# A nanobody against Coenzyme PQQ synthesis protein D

This site on Coenzyme PQQ synthesis protein D, from Lentisphaerota, poses a mixed chemical problem: hydrophobic side chains lie among acids and bases, beside an exposed strand edge. A binder has to cover the greasy surface without leaving polar groups buried and unpaired. All structures and binding outcomes here come from computation, not measurement.

Target: MPRHDDSRQSQPAAPVSRRDALRSIPAITPGVTYREDDDGHVLVQVPVPPRRGFLGFFQTAAGTRKVRLDSIGAFVIKQIDGRRCVADIVDAFASQYRSNRREAELCIADFLKSLTQRNIIVIGVR

Starting nanobody: QVQLQESGGGLVQPGGSLRLSCAASGRTSSNYTLGWFRQAPGKGREFVASIFWGDGVTDYTDSVKGRFTISRDNAKNTMYLQMNNLKPEDTATYYCARRRLGRLDLDESSFGHWGQGTQVTVSS

This is the structural model for those sequences.
């Protein structure tokens, strides 16, 4: 979500610096729930609002979209508590999976971006 | 570009074993996932097993736990699926696939590179 005028005005190519991204705090989107299954996977349920048709005459019913996370995704989503910043989650991931810190940072950043695009999490800065 | 090549499928009797291989070529990193999906005739592709290349963490669908073992050989850049105690319901085309960066879900749309598939048939 780049801001056109923020370097004024704004930096046209860098909406969030790496340091600002690492200090941001993800939280589960209100209305989203998840449960762990017997496999250690996590089933996420995301509310889908009704869709309005032409002039509001056609609507789809409200429902849910399901996303099943593997054991690694399950570990990461459990770290998302509205208190831990992204850097904390990267540290937990790298420690748990003995991953190179830089690659862990990239993996977590990409995963959180995917979750945000799918309305599973929201990300704020303290 | 990643290229994936499966081998090791065949016809086997119930209770038998097969070992599938997936040779991956192209650039790799320690933070990617390879997986196996299978597709029975007339059905969608379903997740079977995956391995995270970094520390070798594995995942399995319930129906194969205890019977299938996924493993890797980093020197050969090859993933294996050892399938033991095969059942007729394991009959399917098995595909190896590489998950897109930033995905940790089991949905097939999260896998961006696919092999051509290898047939496994379990029949008396």
């Amino acid at each position: 979500m780049p801001r056109h005028d923020d370097s004024r005005q704004s930096q046209p190519a860098a909406p969030v610096s790496r340091r600002d991204a690492l200090r941001s705090i993800p939280a589960i989107t209100p209305g989203v729930t998840y449960r762990e299954d017997d496999d250690g996977h996590v089933l996420v349920q995301v509310p889908v609002p009704p869709r309005r048709g032409f002039l509001g005459f056609f609507q789809t019913a409200a429902g849910t979209r399901k996303v099943r996370l593997d054991s690694i995704g399950a570990f990461v989503i459990k770290q998302i508590d509205g208190r831990r910043c992204v850097a904390d989650i990267v540290d937990a991931f790298a420690s748990q999976y003995r991953s190179n810190r830089r690659e862990a940072e990239l993996c977590i950043a990409d995963f959180l971006k995917s979750l945000t695009q799918r309305n599973i999490i929201v990300i704020g800065v303290r | 570009q990643v290229q994936l090549q499966e081998s090791g499928g065949g016809l086997v009797q119930p209770g038998g074993s097969l070992r599938l291989s997936c040779a991956a070529s192209g650039r790799t990193s320690s933070n990617y996932t390879l997986g196996w999906f299978r597709q029975a005739p007339g059905k969608g592709r379903e997740f079977v097993a995956s391995i995270f290349w970094g520390d070798g963490v594995t995942d399995y669908t319930d129906s194969v736990k205890g019977r299938f073992t996924i493993s890797r050989d980093n020197a050969k850049n090859t993933m294996y699926l050892q399938m033991n105690n095969l059942k007729p319901e394991d009959t399917a085309t098995y595909y190896c696939a590489r998950r897109r960066l930033g995905r940790l879900d089991l949905d097939e749309s999260s896998f961006g590179h696919w092999g051509q598939g290898t047939q496994v048939t379990v029949s008396s």

Numbering is sequential along each chain, not by an antibody scheme. Mutations are always in the binder, and each variant is built on and compared with the incumbent, the best design so far.

## CDR3 and its CDR2 flank

The first variant combines D55Y, D59Q, L104Y and D105L. At the start, D55 grazes target Y97, D59 hydrogen-bonds to target H41 and S71, L104 rests on target I72, G73 and F111, and D105 pairs with target R118. Predicted affinity falls. Y55 reaches target R98, and Q59 and Y104 retain their predecessors' partners, but L105 gives up the salt bridge, one possible cost among four changes.

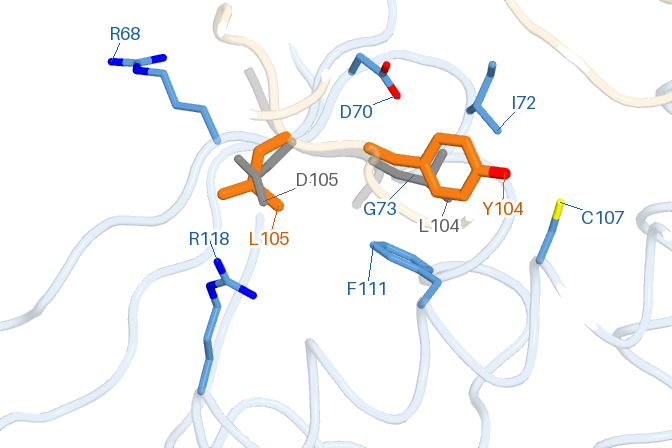
L104Y and D105L near target I72, F111 and R118, with old side chains gray, new ones orange and target residues blue. Each close-up shows one of several predicted models, with close polar atoms joined by dashes; the text counts only contacts that most of the models share.

Next come L101R, where leucine only brushes target D110, and L104F, in the hydrophobic patch around target I72. The pair is predicted to bind more tightly and becomes the incumbent. R101 forms a salt bridge with target D110 and lies against target L106 and C107, while F104 extends to target F93. Either charge pairing or fuller packing could be responsible.

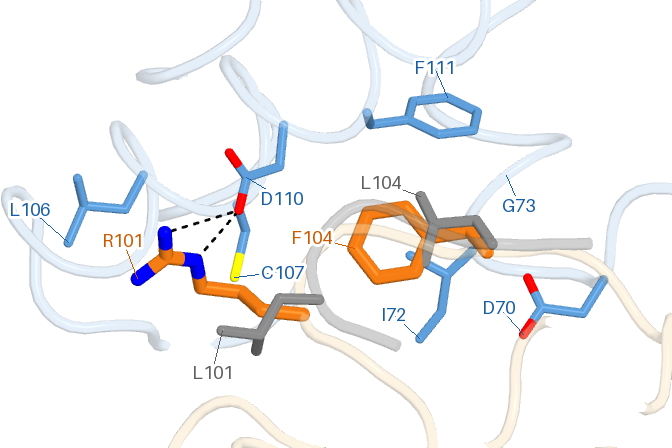
L104F and L101R among target I72, C107, D110 and F111.

T58I alters a residue that skims target S71, and R101W replaces the new partner of target D110. Predicted binding is far worse. I58 finds no stable contact, and W101 covers the acid without neutralizing it. Bulk may matter, though the two mutations cannot be separated.

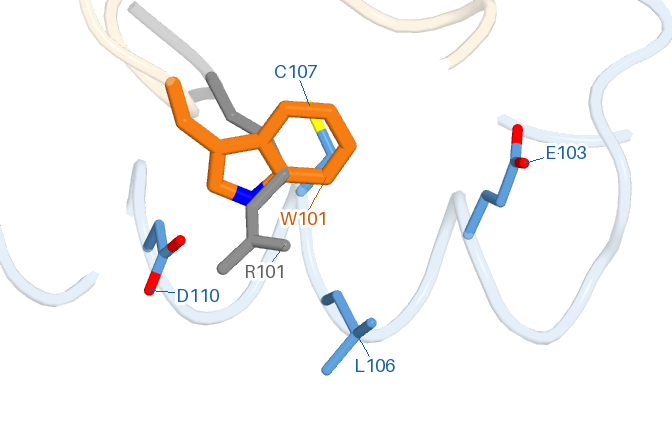
R101W beside target L106, C107 and D110.

G54M adds a side chain where glycine grazes target Y97, and F104Y adds a hydroxyl to the ring in the hydrophobic patch. Together they are expected to hurt. M54 reaches target S99 and Y104 keeps the same neighbors, so the contacts offer no explanation; burying the hydroxyl may be costly.

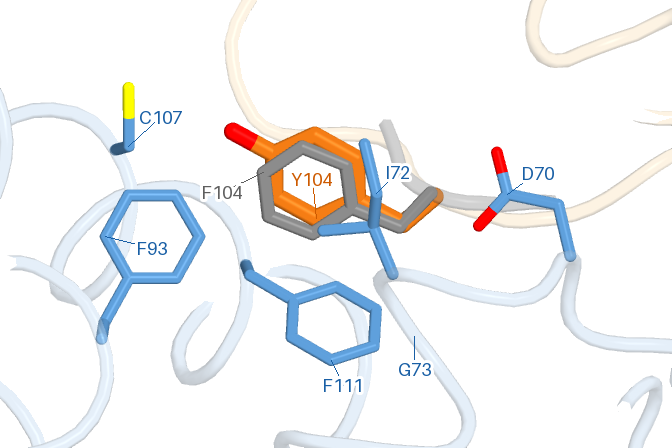
F104Y among target I72, G73, F93 and F111.

## Around the target's helices

N31L removes a hydrogen bond to target S99 from a residue also touching target E103 and C107; D55V replaces an acid lying against target Y97. Predicted affinity rises, and both mutations are carried forward. L31 settles against target S99 and E103, and V55 stays on the tyrosine. Nonpolar side chains are probably cheaper to bury here.

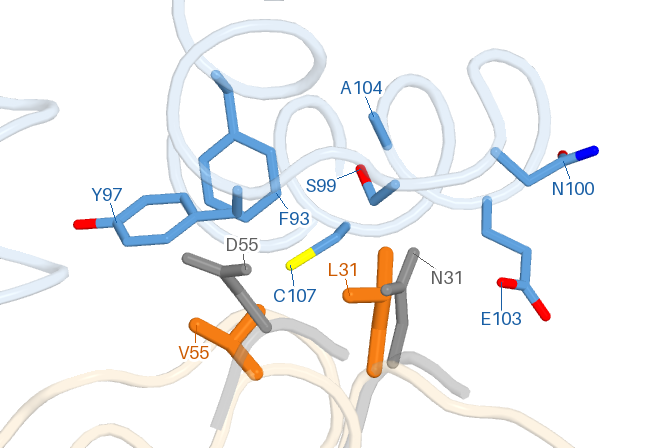
N31L and D55V near target Y97, S99 and E103.

V55E puts an acid back against target Y97, alongside G102N, where glycine lightly touches target C107, D110 and F111. This variant is predicted to bind more weakly. E55 adds contact with target R98, and N102 meets target D110 and S114. Stripping water from these polar groups may cost more than the contacts return.

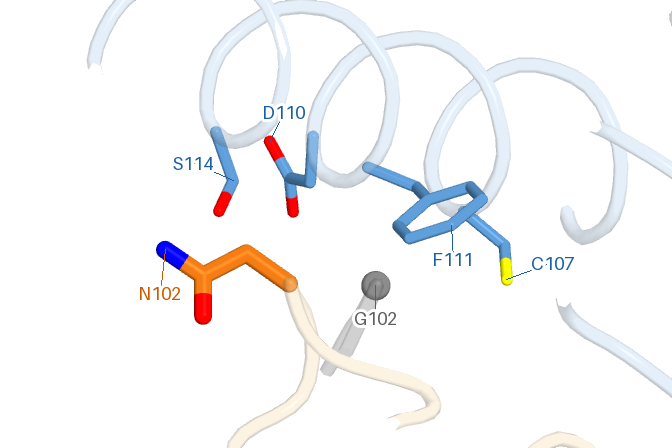
G102N near target D110, F111 and S114.

S29H, S30F, F52G and R103K arrive together. S29 has no lasting contact, S30 hydrogen-bonds to target E103, F52 covers target I72 and F93, and R103 sits near the like-charged target R118. Predicted affinity drops sharply. Positions 29, 30 and 52 now make no stable contact, and K103 preserves the repulsion. Losing the F52 ring is a plausible main cause.

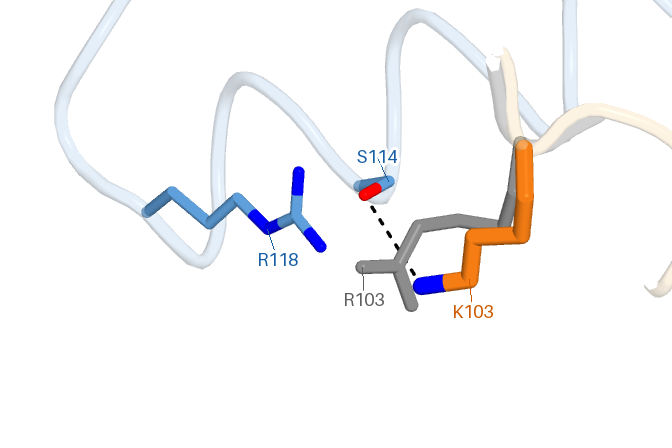
R103K near target S114 and R118.

## The strand edge and the rim

R101P removes the partner of target D110, while L106I changes a residue touching target H41, R68 and D70, with a backbone hydrogen bond to that R68. Predicted binding is about the same, so the incumbent stays. I106 retains those contacts and P101 makes no steady ones, suggesting that this salt bridge is dispensable.

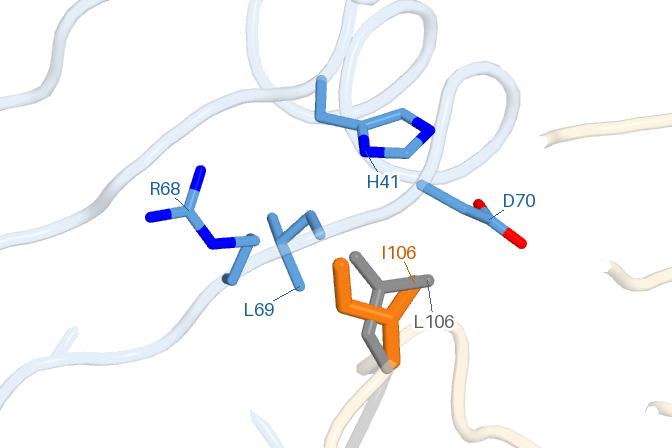
L106I against target H41, R68 and D70.

L31K changes the leucine on target S99 and E103, and V57W enlarges a valine on target I72 and Y97. The combination is expected to hurt. K31 gains a salt bridge with target E103, but W57 trades target I72 for Q96, and binder F52 and F104 each lose a contact. The indole may disturb the surrounding packing.

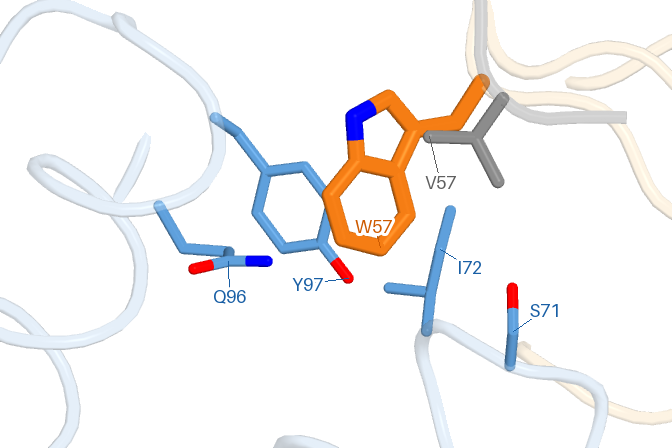
V57W near target I72, Q96 and Y97.

R101P returns with L106P, again replacing the partner of target D110 and the residue bonded to target R68. Predicted affinity falls. P106 still touches that arginine but, lacking an amide hydrogen, loses the backbone bond. Since R101P was tolerated alongside I106, proline at 106 is the likely culprit.

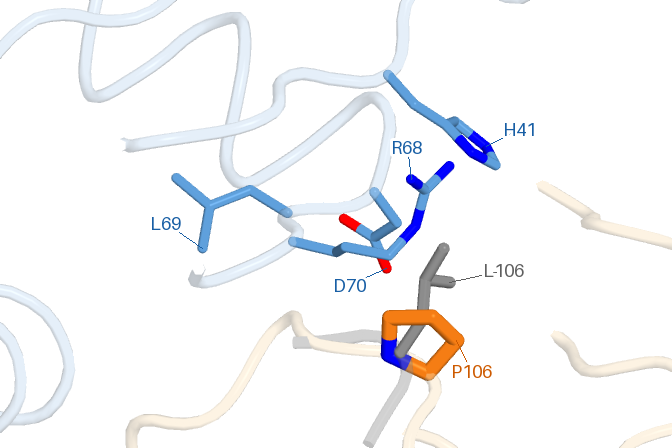
L106P beside target H41, R68 and D70.

V55I lengthens the side chain on target Y97, and R101Y replaces the arginine paired with target D110. Predicted affinity holds level, and neither is adopted. I55 adds target F93 and S99, while Y101 leans on the acid; extra packing may offset the lost charge.

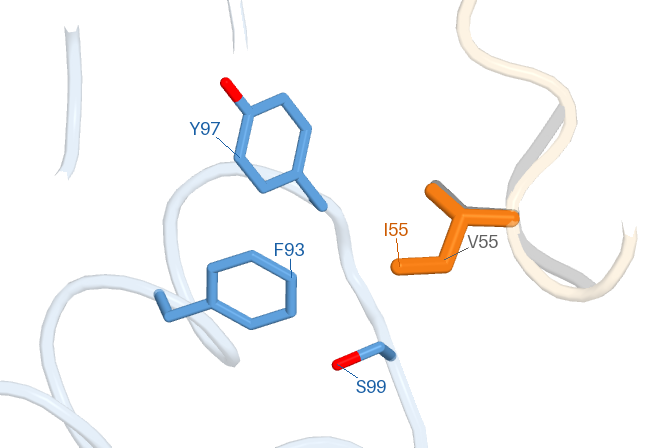
V55I near target F93, Y97 and S99, with the old binder laid onto the new pose.

## Along the CDR3 loop

F104I takes the ring out of the hydrophobic patch, and D105V removes the acid paired with target R118. The variant is predicted to bind far more weakly. I104 keeps its backbone bond to target D70 but shifts from target I72 and C107 toward L69 and L115, and V105 merely touches the arginine. Both losses probably contribute.

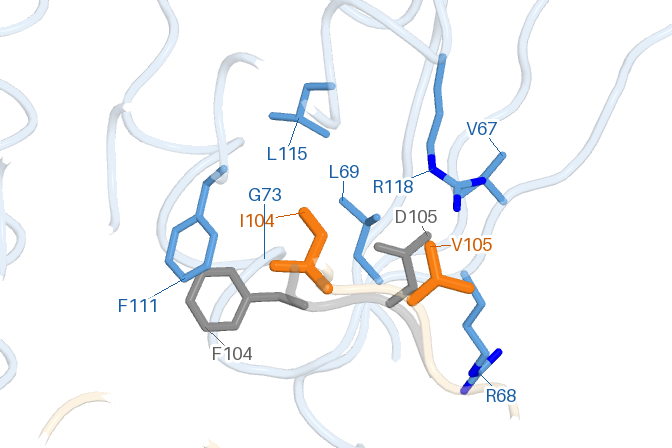
F104I and D105V near target L69, F111, L115 and R118.

Then come G54S, D105E, L106V and F111Y. Binder G54 and F111 have no stable target contacts, D105 pairs with target R118, and binder L106 touches target H41, R68 and D70. The set is expected to help and gives a new incumbent. S54 hydrogen-bonds to the backbone of target Y97, E105 adds packing to its salt bridge, V106 leaves target H41 but keeps its backbone bond, and Y111 stays clear. Positions 54 and 105 look the likeliest contributors, though neither is isolated.

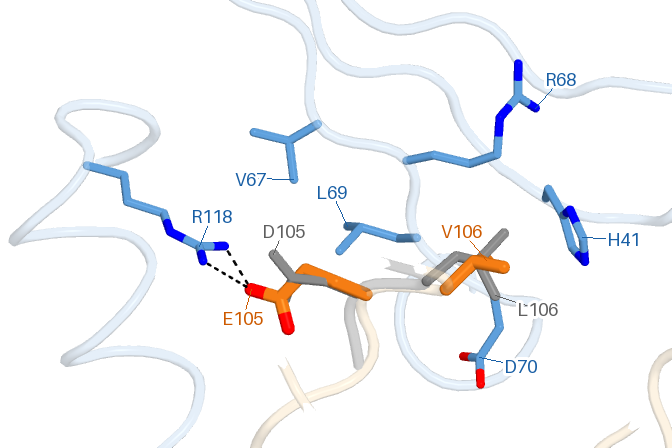
L106V and D105E near target R68, D70 and R118.

V55I is tried with R101L. Here V55 touches target Y97 and R98, while R101 engages target L106, C107 and D110. Predicted binding worsens. I55 keeps only the tyrosine and L101 hardly reaches the acid, so this time no added packing appears to compensate.

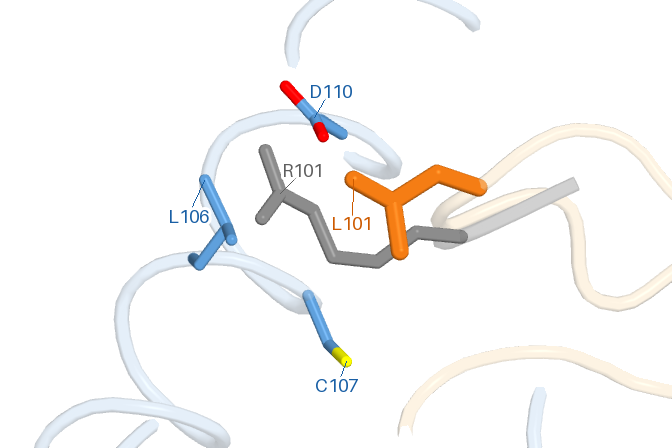
R101L beside target L106, C107 and D110.

R101T replaces that same arginine, and F104P replaces the residue filling the hydrophobic patch and bonding to the backbone of target D70. Predicted affinity falls steeply. No reliable pose emerges, so contacts cannot be read, but proline plausibly sacrifices both ring packing and backbone pairing.

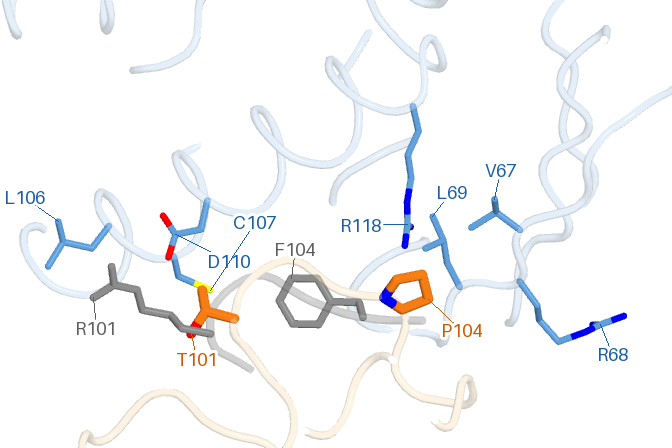
F104P and R101T near target R68, D110 and R118, with the variant laid onto the earlier design's pose.

## What this target wants

The best design carries N31L, G54S, D55V, L101R, L104F, D105E, L106V and F111Y. It has a confidently modelled interface and is predicted to bind far better than the start.

Final nanobody: QVQLQESGGGLVQPGGSLRLSCAASGRTSSLYTLGWFRQAPGKGREFVASIFWSVGVTDYTDSVKGRFTISRDNAKNTMYLQMNNLKPEDTATYYCARRRRGRFEVDESSYGHWGQGTQVTVSS

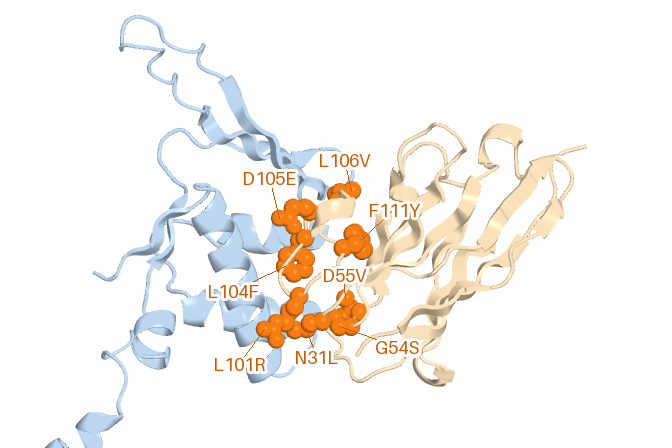
The final complex, with target pale blue, binder pale orange and side chains that differ from the start as orange spheres.

The predictions favor a nonpolar center: binder F104 against target I72, G73, F93 and F111, supported by binder F52, with aliphatic residues at 31 and 55. Binder positions 104 and 106 should keep their backbone hydrogen bonds to target D70 and R68.

Around that center, they favor an acid at 105 for target R118 and serine at 54 for the backbone of target Y97. Arginine at 101 suits target D110, though it is replaceable in some combinations. Binder R99 and K65, never varied, pair with target D70 and D39.

Avoid proline at 104 or 106. Tyrosine or isoleucine at 104, glycine at 52, glutamate at 55 and tryptophan at 57 or 101 also appear only in variants predicted to bind worse, though always alongside other mutations.